Antibody recognition of a serine-centred surface on MtrA

A helical serine lay at the heart of the site, its small hydroxyl flanked by hydrophobic and aromatic side chains. It belonged to the DNA-binding response regulator MtrA from Nitrososphaerota, possibly represented here by a single domain, and the binder was an antibody Fv. All structures were predicted, and every verdict on binding came from evaluating those models rather than from experiment.

Target sequence: MTIRKILIIDDESDIAFVFKIILEEKGFVANVYNDPFIALSGYKPCYYALVMIDLRLPGMTGFELYNQLRKIDNITKICFLTSSEQFHKQYRSNEFQDFDPNLFIQKPVEITVLIDKITKIIEM

Starting design: VH: QVQLQQSGPELVRPGVSVKISCKGSGYDFTDYGMHWVKQSHAESLEWIGVIITGIGLTNYNQKFKDKATMTVDISSSTAYLELARLTSEDSAIYYCARNEPDNSAFIYWGQGTLVTVSS VL: DIVMTQTPKFLLVSAGDKVTITCKASQSINDDLTWYQQKPGQSPKLLIYYASNRHTGVPDRFTGSGYGTDFTFTISTVQAEDLAVYFCQQATYLPMTFGGGTKVEIK

Backbone model:
Amino acid sequence: MTIRKILIIDDESDIAFVFKIILEEKGFVANVYNDPFIALSGYKPCYYALVMIDLRLPGMTGFELYNQLRKIDNITKICFLTSSEQFHKQYRSNEFQDFDPNLFIQKPVEITVLIDKITKIIEM
Amino acid sequence: QVQLQQSGPELVRPGVSVKISCKGSGYDFTDYGMHWVKQSHAESLEWIGVIITGIGLTNYNQKFKDKATMTVDISSSTAYLELARLTSEDSAIYYCARNEPDNSAFIYWGQGTLVTVSS
Amino acid sequence: DIVMTQTPKFLLVSAGDKVTITCKASQSINDDLTWYQQKPGQSPKLLIYYASNRHTGVPDRFTGSGYGTDFTFTISTVQAEDLAVYFCQQATYLPMTFGGGTKVEIK
């Protein structure tokens, strides 16, 4: 039986834990890390169906973490979690130009919208 | 059979540097980070930092930022911890350790390297 | 840094006794709390991860529970071979931090 695994990297630990519970109730296995270096220390290519990266993290940005992950895994689907304020500030930067807008999920997000977006990204 | 094999004990004078090795075998060395932990007493463990072996990225506990340098040699599957300007407070057992993909817990530990700094 | 306060520091017990060890975090770490056993002259050995999950091969007498700041580790029926120092560790936030350890001795 293949269980779809999702990695969540988000320094807002209470929110990340709620996402974990929601995803697990929908039949996923979700691993949560609040720190990008801890997440990288156990990261294995082709292990996750999706990696969800918050744009604001301690010690590096979510885009920087994406770049580090792509050095060791160029296949796994990656999406970004952002706040409304981060989205507006970051959208004017060149970094957003390199990514499909559908790979950004703006917090707060309703459960049904979250699951629909995640499912579409995994199936891309 | 994953093994982390560390270099032998070091007896050194204050002020010098020492470099400890940790050779990983039984797994793909670049698939996992390597952590270092200091044990000063039987009941005192401190996390020194992590090196992401495949890409060389490091994160240090701020307490050890000016003391410790972590490096890797991928070709020999060996991680290194260098300790600079040793004092008696650096006398300890130093471990390398590795976690699994699904959690941050350290399943595999090296046997430890005793560093003794005599005055 | 997150301070992990581990109590008690020392237990002297008889074989068959129940051992209870607690760890309190200075702020919430959710459930990323690990328990290790270190027997004399050995490296630490993983017992429990994510507060309550026993690592493969760990006997059923070892259990853990907790969430947030308060965590408990229990040996239901201690055996002579359980003489060791026990540590908790949090890995939710860097730097990873350890409890001060609990030395368990068997009469």

Numbering is sequential along each chain. Antibody residues are marked heavy or light, and unmarked residues are the target's. At the start, the serine, S41, was hydrogen bonded to heavy H35, heavy N99 and the backbone of heavy G33. CDR-H2 covered F37, L40, Q68 and K71, CDR-H3 reached Y33 and Y47, and the light chain met S13, N34 and I38.

The first design, light Y93R in CDR-L3, was predicted to bind better than the start and was carried forward. The tyrosine had hydrogen bonded to S13 and rested against N34, whereas arginine reached the backbone of D11, and heavy D102 gained a salt bridge with K5. A long, positive donor plausibly suited this acidic loop.

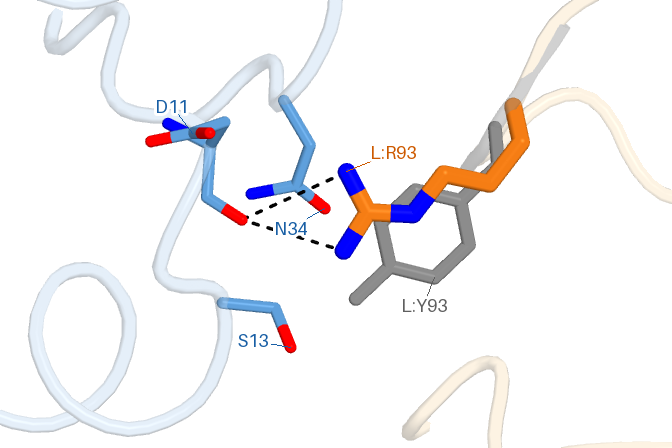
Light Y93R near D11, S13 and N34, with the old side chain gray, the new one orange and target residues blue. In every panel, a dashed line is a polar contact in that particular model; the text goes by what most predictions agree on, which may be fewer bonds.

Heavy Y32F with heavy G54A gave a better predicted binder, and both replacements were retained. In CDR-H1, the ring at heavy 32 only grazed the target before and after. In CDR-H2, alanine met I72 where glycine had made no stable contact, although heavy P101 lost touch with K44. The added hydrophobic contact may have mattered, but neither replacement was tested alone.

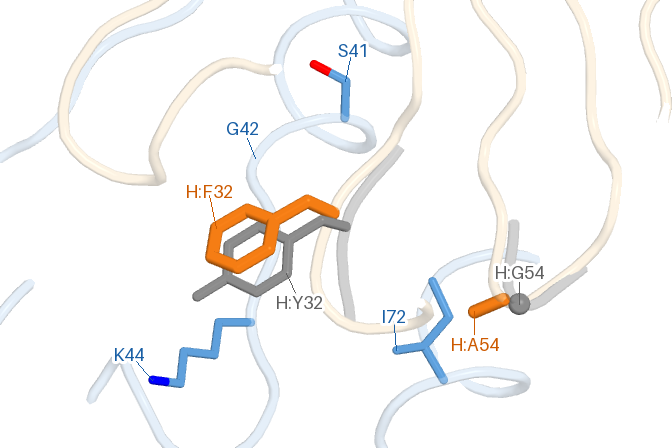
Heavy Y32F and G54A with S41, G42, K44 and I72.

The pairing of heavy E100T and light L94M was expected to hurt relative to the best design so far. Heavy 100 in CDR-H3 remained at the fringe of Y33 and G42, methionine covered D35, F37 and I38 as leucine had, and heavy P101 regained K44. These contacts did not explain the decline.

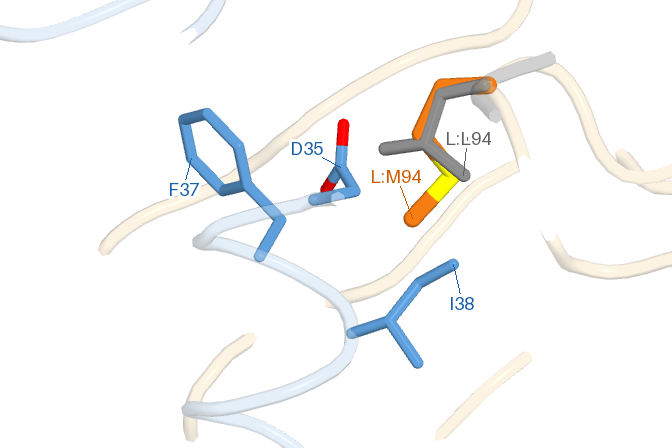
Light L94M beside D35, F37 and I38.

Heavy N99E, in CDR-H3, produced a poorer predicted binder. Glutamate kept the hydrogen bond to S41 and pressed against that residue, but heavy P101 lost its backbone bonds to N31 and Y48 and its contact with Y47. The longer, charged side chain may have displaced the loop.

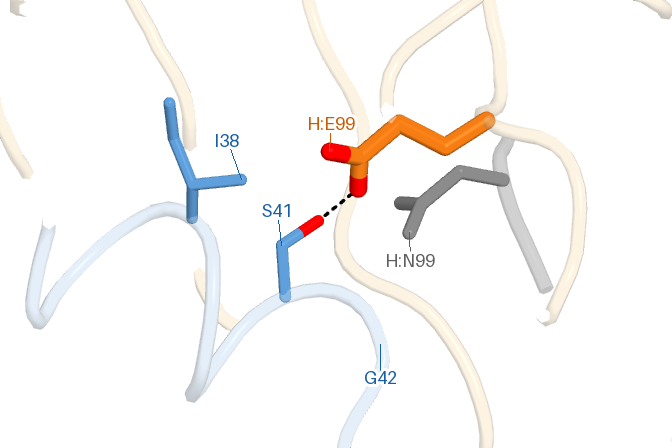
Heavy N99E with I38, S41 and G42.

A design combining heavy F32L and heavy I55F was predicted to bind far worse. Leucine settled against G42, and new contacts appeared elsewhere with K44 and F17. However, isoleucine at heavy 55 had spanned Q68, K71 and I72, while phenylalanine retained only I72, and heavy L57 also lost Q68. The rigid ring possibly fitted this helix poorly, though the leucine could have contributed.

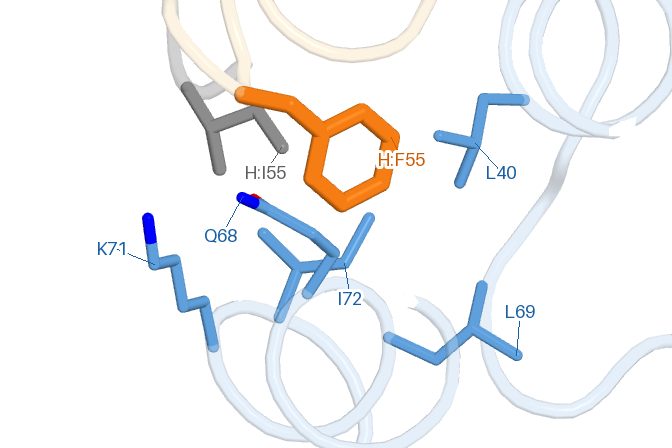
Heavy I55F among L40, Q68, L69, K71 and I72.

On its own, heavy N59F in CDR-H2 was expected to hurt. Both side chains lay against F37, so the contacts offered no clear cause, but an aromatic partner for that ring brought no predicted advantage.

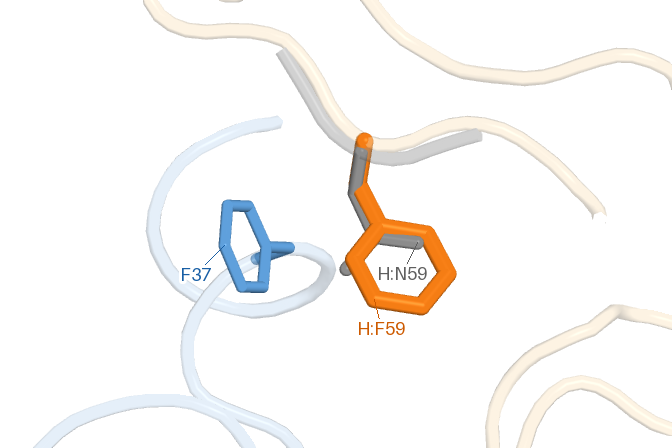
Heavy N59F next to F37.

With heavy F32K and heavy A54I, the Fv became a much poorer predicted binder. Lysine moved against G42 and heavy P101 touched K44 again. Isoleucine kept the alanine's contact with I72, but neighbouring heavy I55 lost its own. Crowding at I72 or a positive charge near K44 could have been responsible.

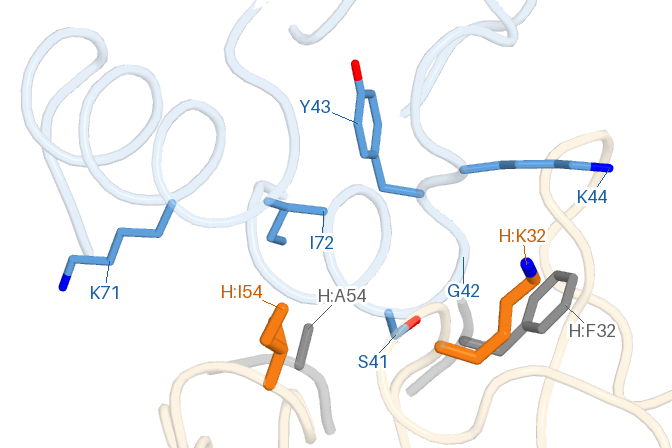
Heavy F32K and A54I with S41, G42, K44, K71 and I72.

Heavy E100Y was predicted to bind worse than the best design so far. Glutamate had merely brushed Y33 and G42, and tyrosine found no lasting partner. Heavy N99 drew against S41, but heavy P101 lost its bond to N31, and both it and heavy D102 ceased to lie against Y47. Heavy 100 therefore seemed to matter through the shape of CDR-H3.

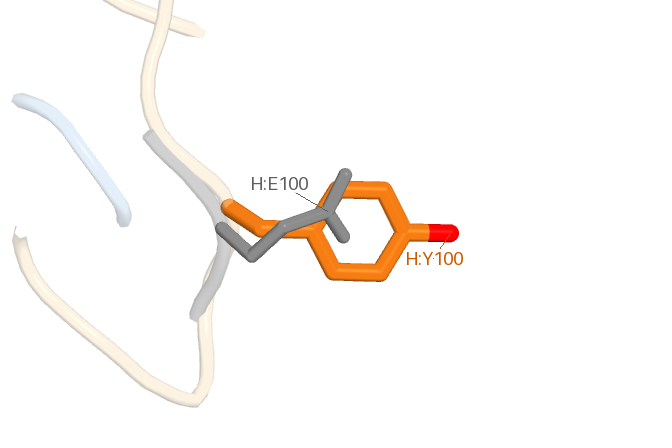
Heavy E100Y, with no target residue near enough to be drawn.

Heavy N59Q left predicted binding essentially unchanged and was not adopted. Glutamine contacted F37 as asparagine had, suggesting that this position accepted a longer amide more readily than a bulky ring.

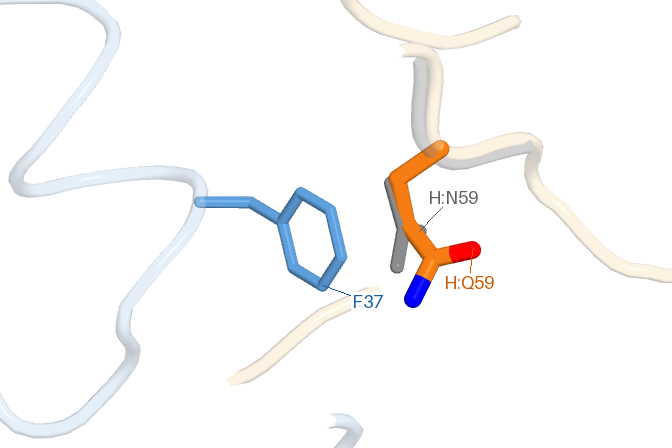
Heavy N59Q next to F37.

The replacement heavy N99R was expected to hurt greatly. Arginine preserved the bond to S41, lay against Y33 and I38, and hydrogen bonded to Y33 and the I38 backbone. The richer contacts did not account for the outcome. Taken with the glutamate result, it suggested that this central position accommodated length or charge poorly.

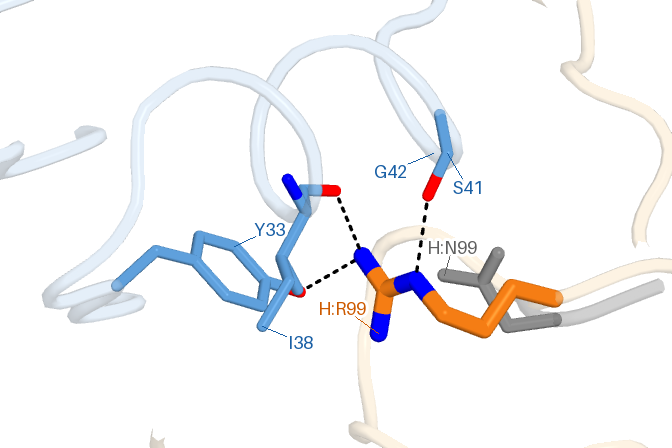
Heavy N99R among Y33, I38, S41 and G42.

Together, heavy L57Y, P101H and D102I made a far poorer predicted binder. Tyrosine kept F37 and Q68 while adding M60 and a hydrogen bond to E64. Histidine reached G42 and K44 but gave up the proline's links to N31, Y47 and Y48, and isoleucine forfeited the aspartate's bonds to N31 and Y47. Heavy I55 also lost I72, and heavy N103 lost Y33. Disruption of this polar network may have outweighed the gains.

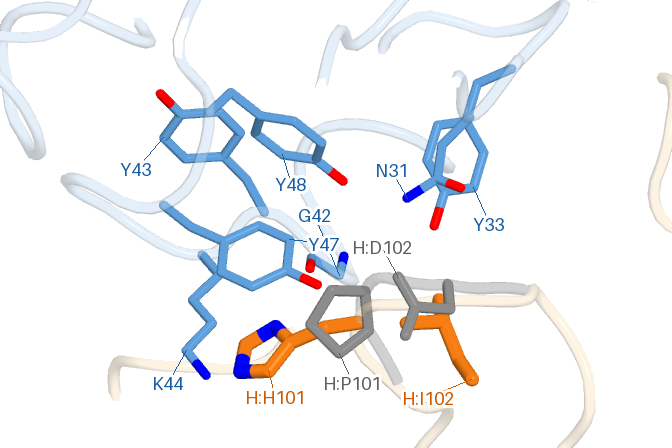
Heavy P101H and D102I with N31, Y33, G42, K44, Y47 and Y48.

Light N30D, in CDR-L1, was expected neither to help nor to hurt, and asparagine stayed. Aspartate still bonded to the S13 side chain but lost the bond to its backbone and lay near the like-charged D14. This edge of the interface appeared tolerant.

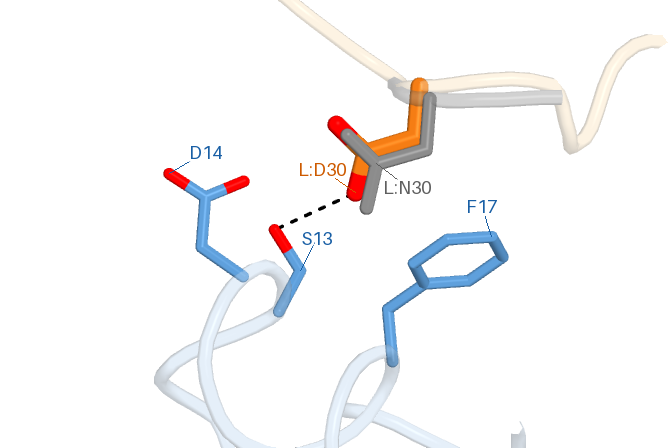
Light N30D near S13, D14 and F17.

A design bearing light D32Y, T92K and L94V was predicted to bind better and became the best design so far. Where aspartate had lacked a consistent partner, tyrosine bonded to the V32 backbone and leaned on N34. Lysine kept the threonine's contact with N34 and added hydrogen bonds to it and to S13. Valine preserved the leucine's contacts with D35, F37 and I38 and gained a backbone bond to D35, while heavy N103 lost its bond to Y33. Extra hydrogen bonding and a less negative surface may have suited this acidic region, although individual contributions were unresolved.

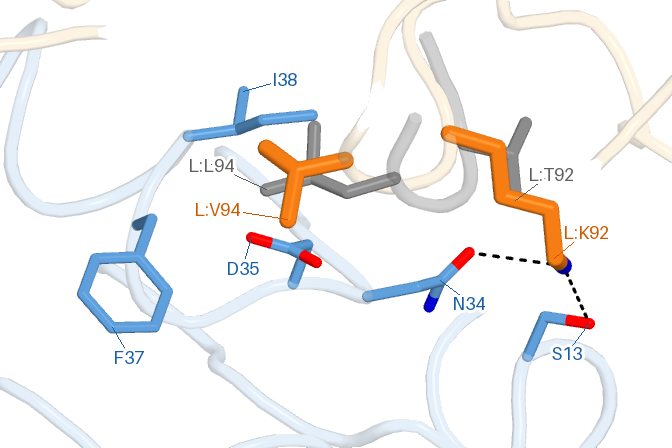
Light L94V and T92K with S13, N34, D35, F37 and I38.

Heavy P101V with D102G made little difference to predicted binding and was set aside. Valine touched K44 and Y47 but lacked the proline's backbone bonds, and heavy D31 lost K44. Glycine exchanged the aspartate's links to K5, N31 and Y47 for a backbone bond to Y33. The original network was thus apparently replaceable, perhaps because these compact residues let the loop resettle.

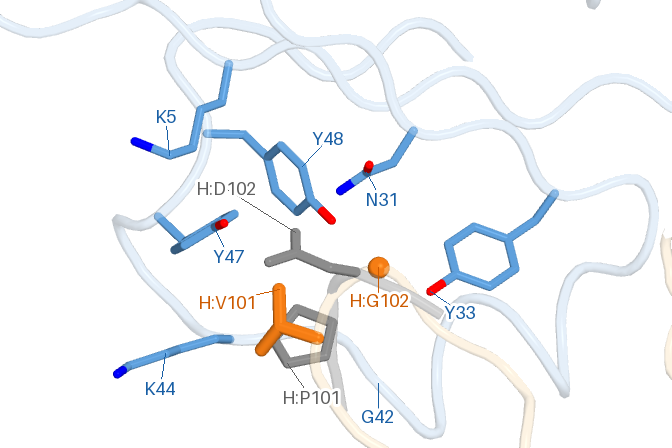
Heavy P101V and D102G with K5, N31, Y33, K44, Y47 and Y48.

Heavy S104G combined with light M96K was expected to hurt severely. Serine had skimmed Y33 and I38, and methionine had rested on I38, but the altered Fv could not be placed reliably on the target, so its contacts were unknown. A charge against hydrophobic I38 or a looser CDR-H3 was a plausible cause.

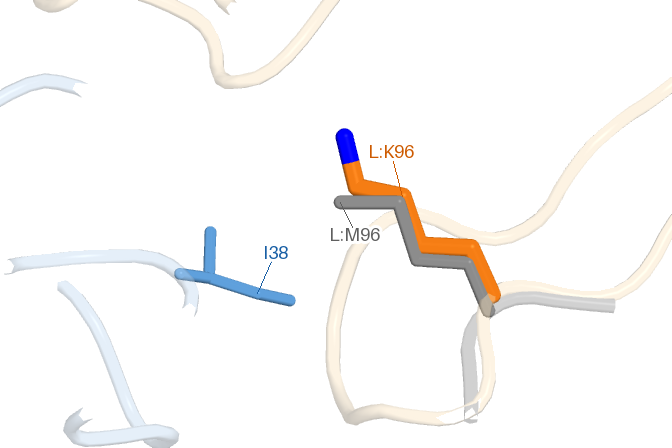
Light M96K and I38.

The best design overall carried heavy Y32F and G54A with light D32Y, T92K, Y93R and L94V. It was predicted to bind far better than the start, with a confidently modelled interface.

Final design: VH: QVQLQQSGPELVRPGVSVKISCKGSGYDFTDFGMHWVKQSHAESLEWIGVIITAIGLTNYNQKFKDKATMTVDISSSTAYLELARLTSEDSAIYYCARNEPDNSAFIYWGQGTLVTVSS VL: DIVMTQTPKFLLVSAGDKVTITCKASQSINDYLTWYQQKPGQSPKLLIYYASNRHTGVPDRFTGSGYGTDFTFTISTVQAEDLAVYFCQQAKRVPMTFGGGTKVEIK

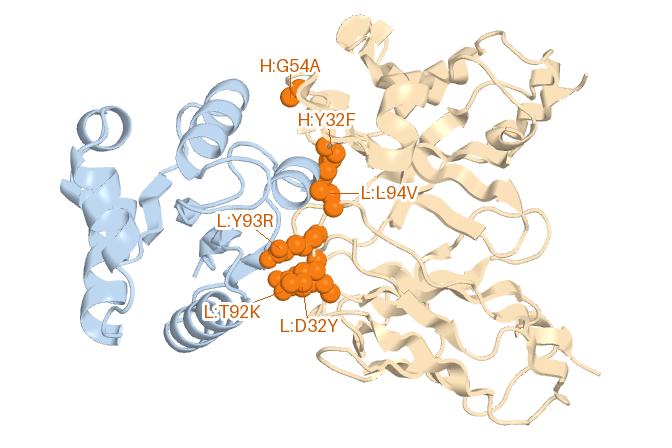
The final complex, with the target pale blue, the binder pale orange and side chains differing from the start as orange spheres.

Overall, the predictions favored hydrogen bonds to S41 from heavy G33, heavy H35 and a small, neutral asparagine at heavy 99. Around it they favored modest aliphatic residues: heavy A54, I55 and L57 along the Q68–I72 helix, and light V94 and M96 over I38, with an amide at heavy 59 beside F37. The polar patch of D11, S13, V32 and N34 was best served by the donors light Y32, K92 and R93, while compact residues at heavy 101 and 102 suited the surface around Y33 and Y47. The predictions argued against long, charged residues at heavy 99 and aromatic rings at heavy 59 or 100. Less certainly, because these came with other replacements, they disfavored losing the ring at heavy 32, adding bulk at heavy 54 or 55, and placing a charge against I38.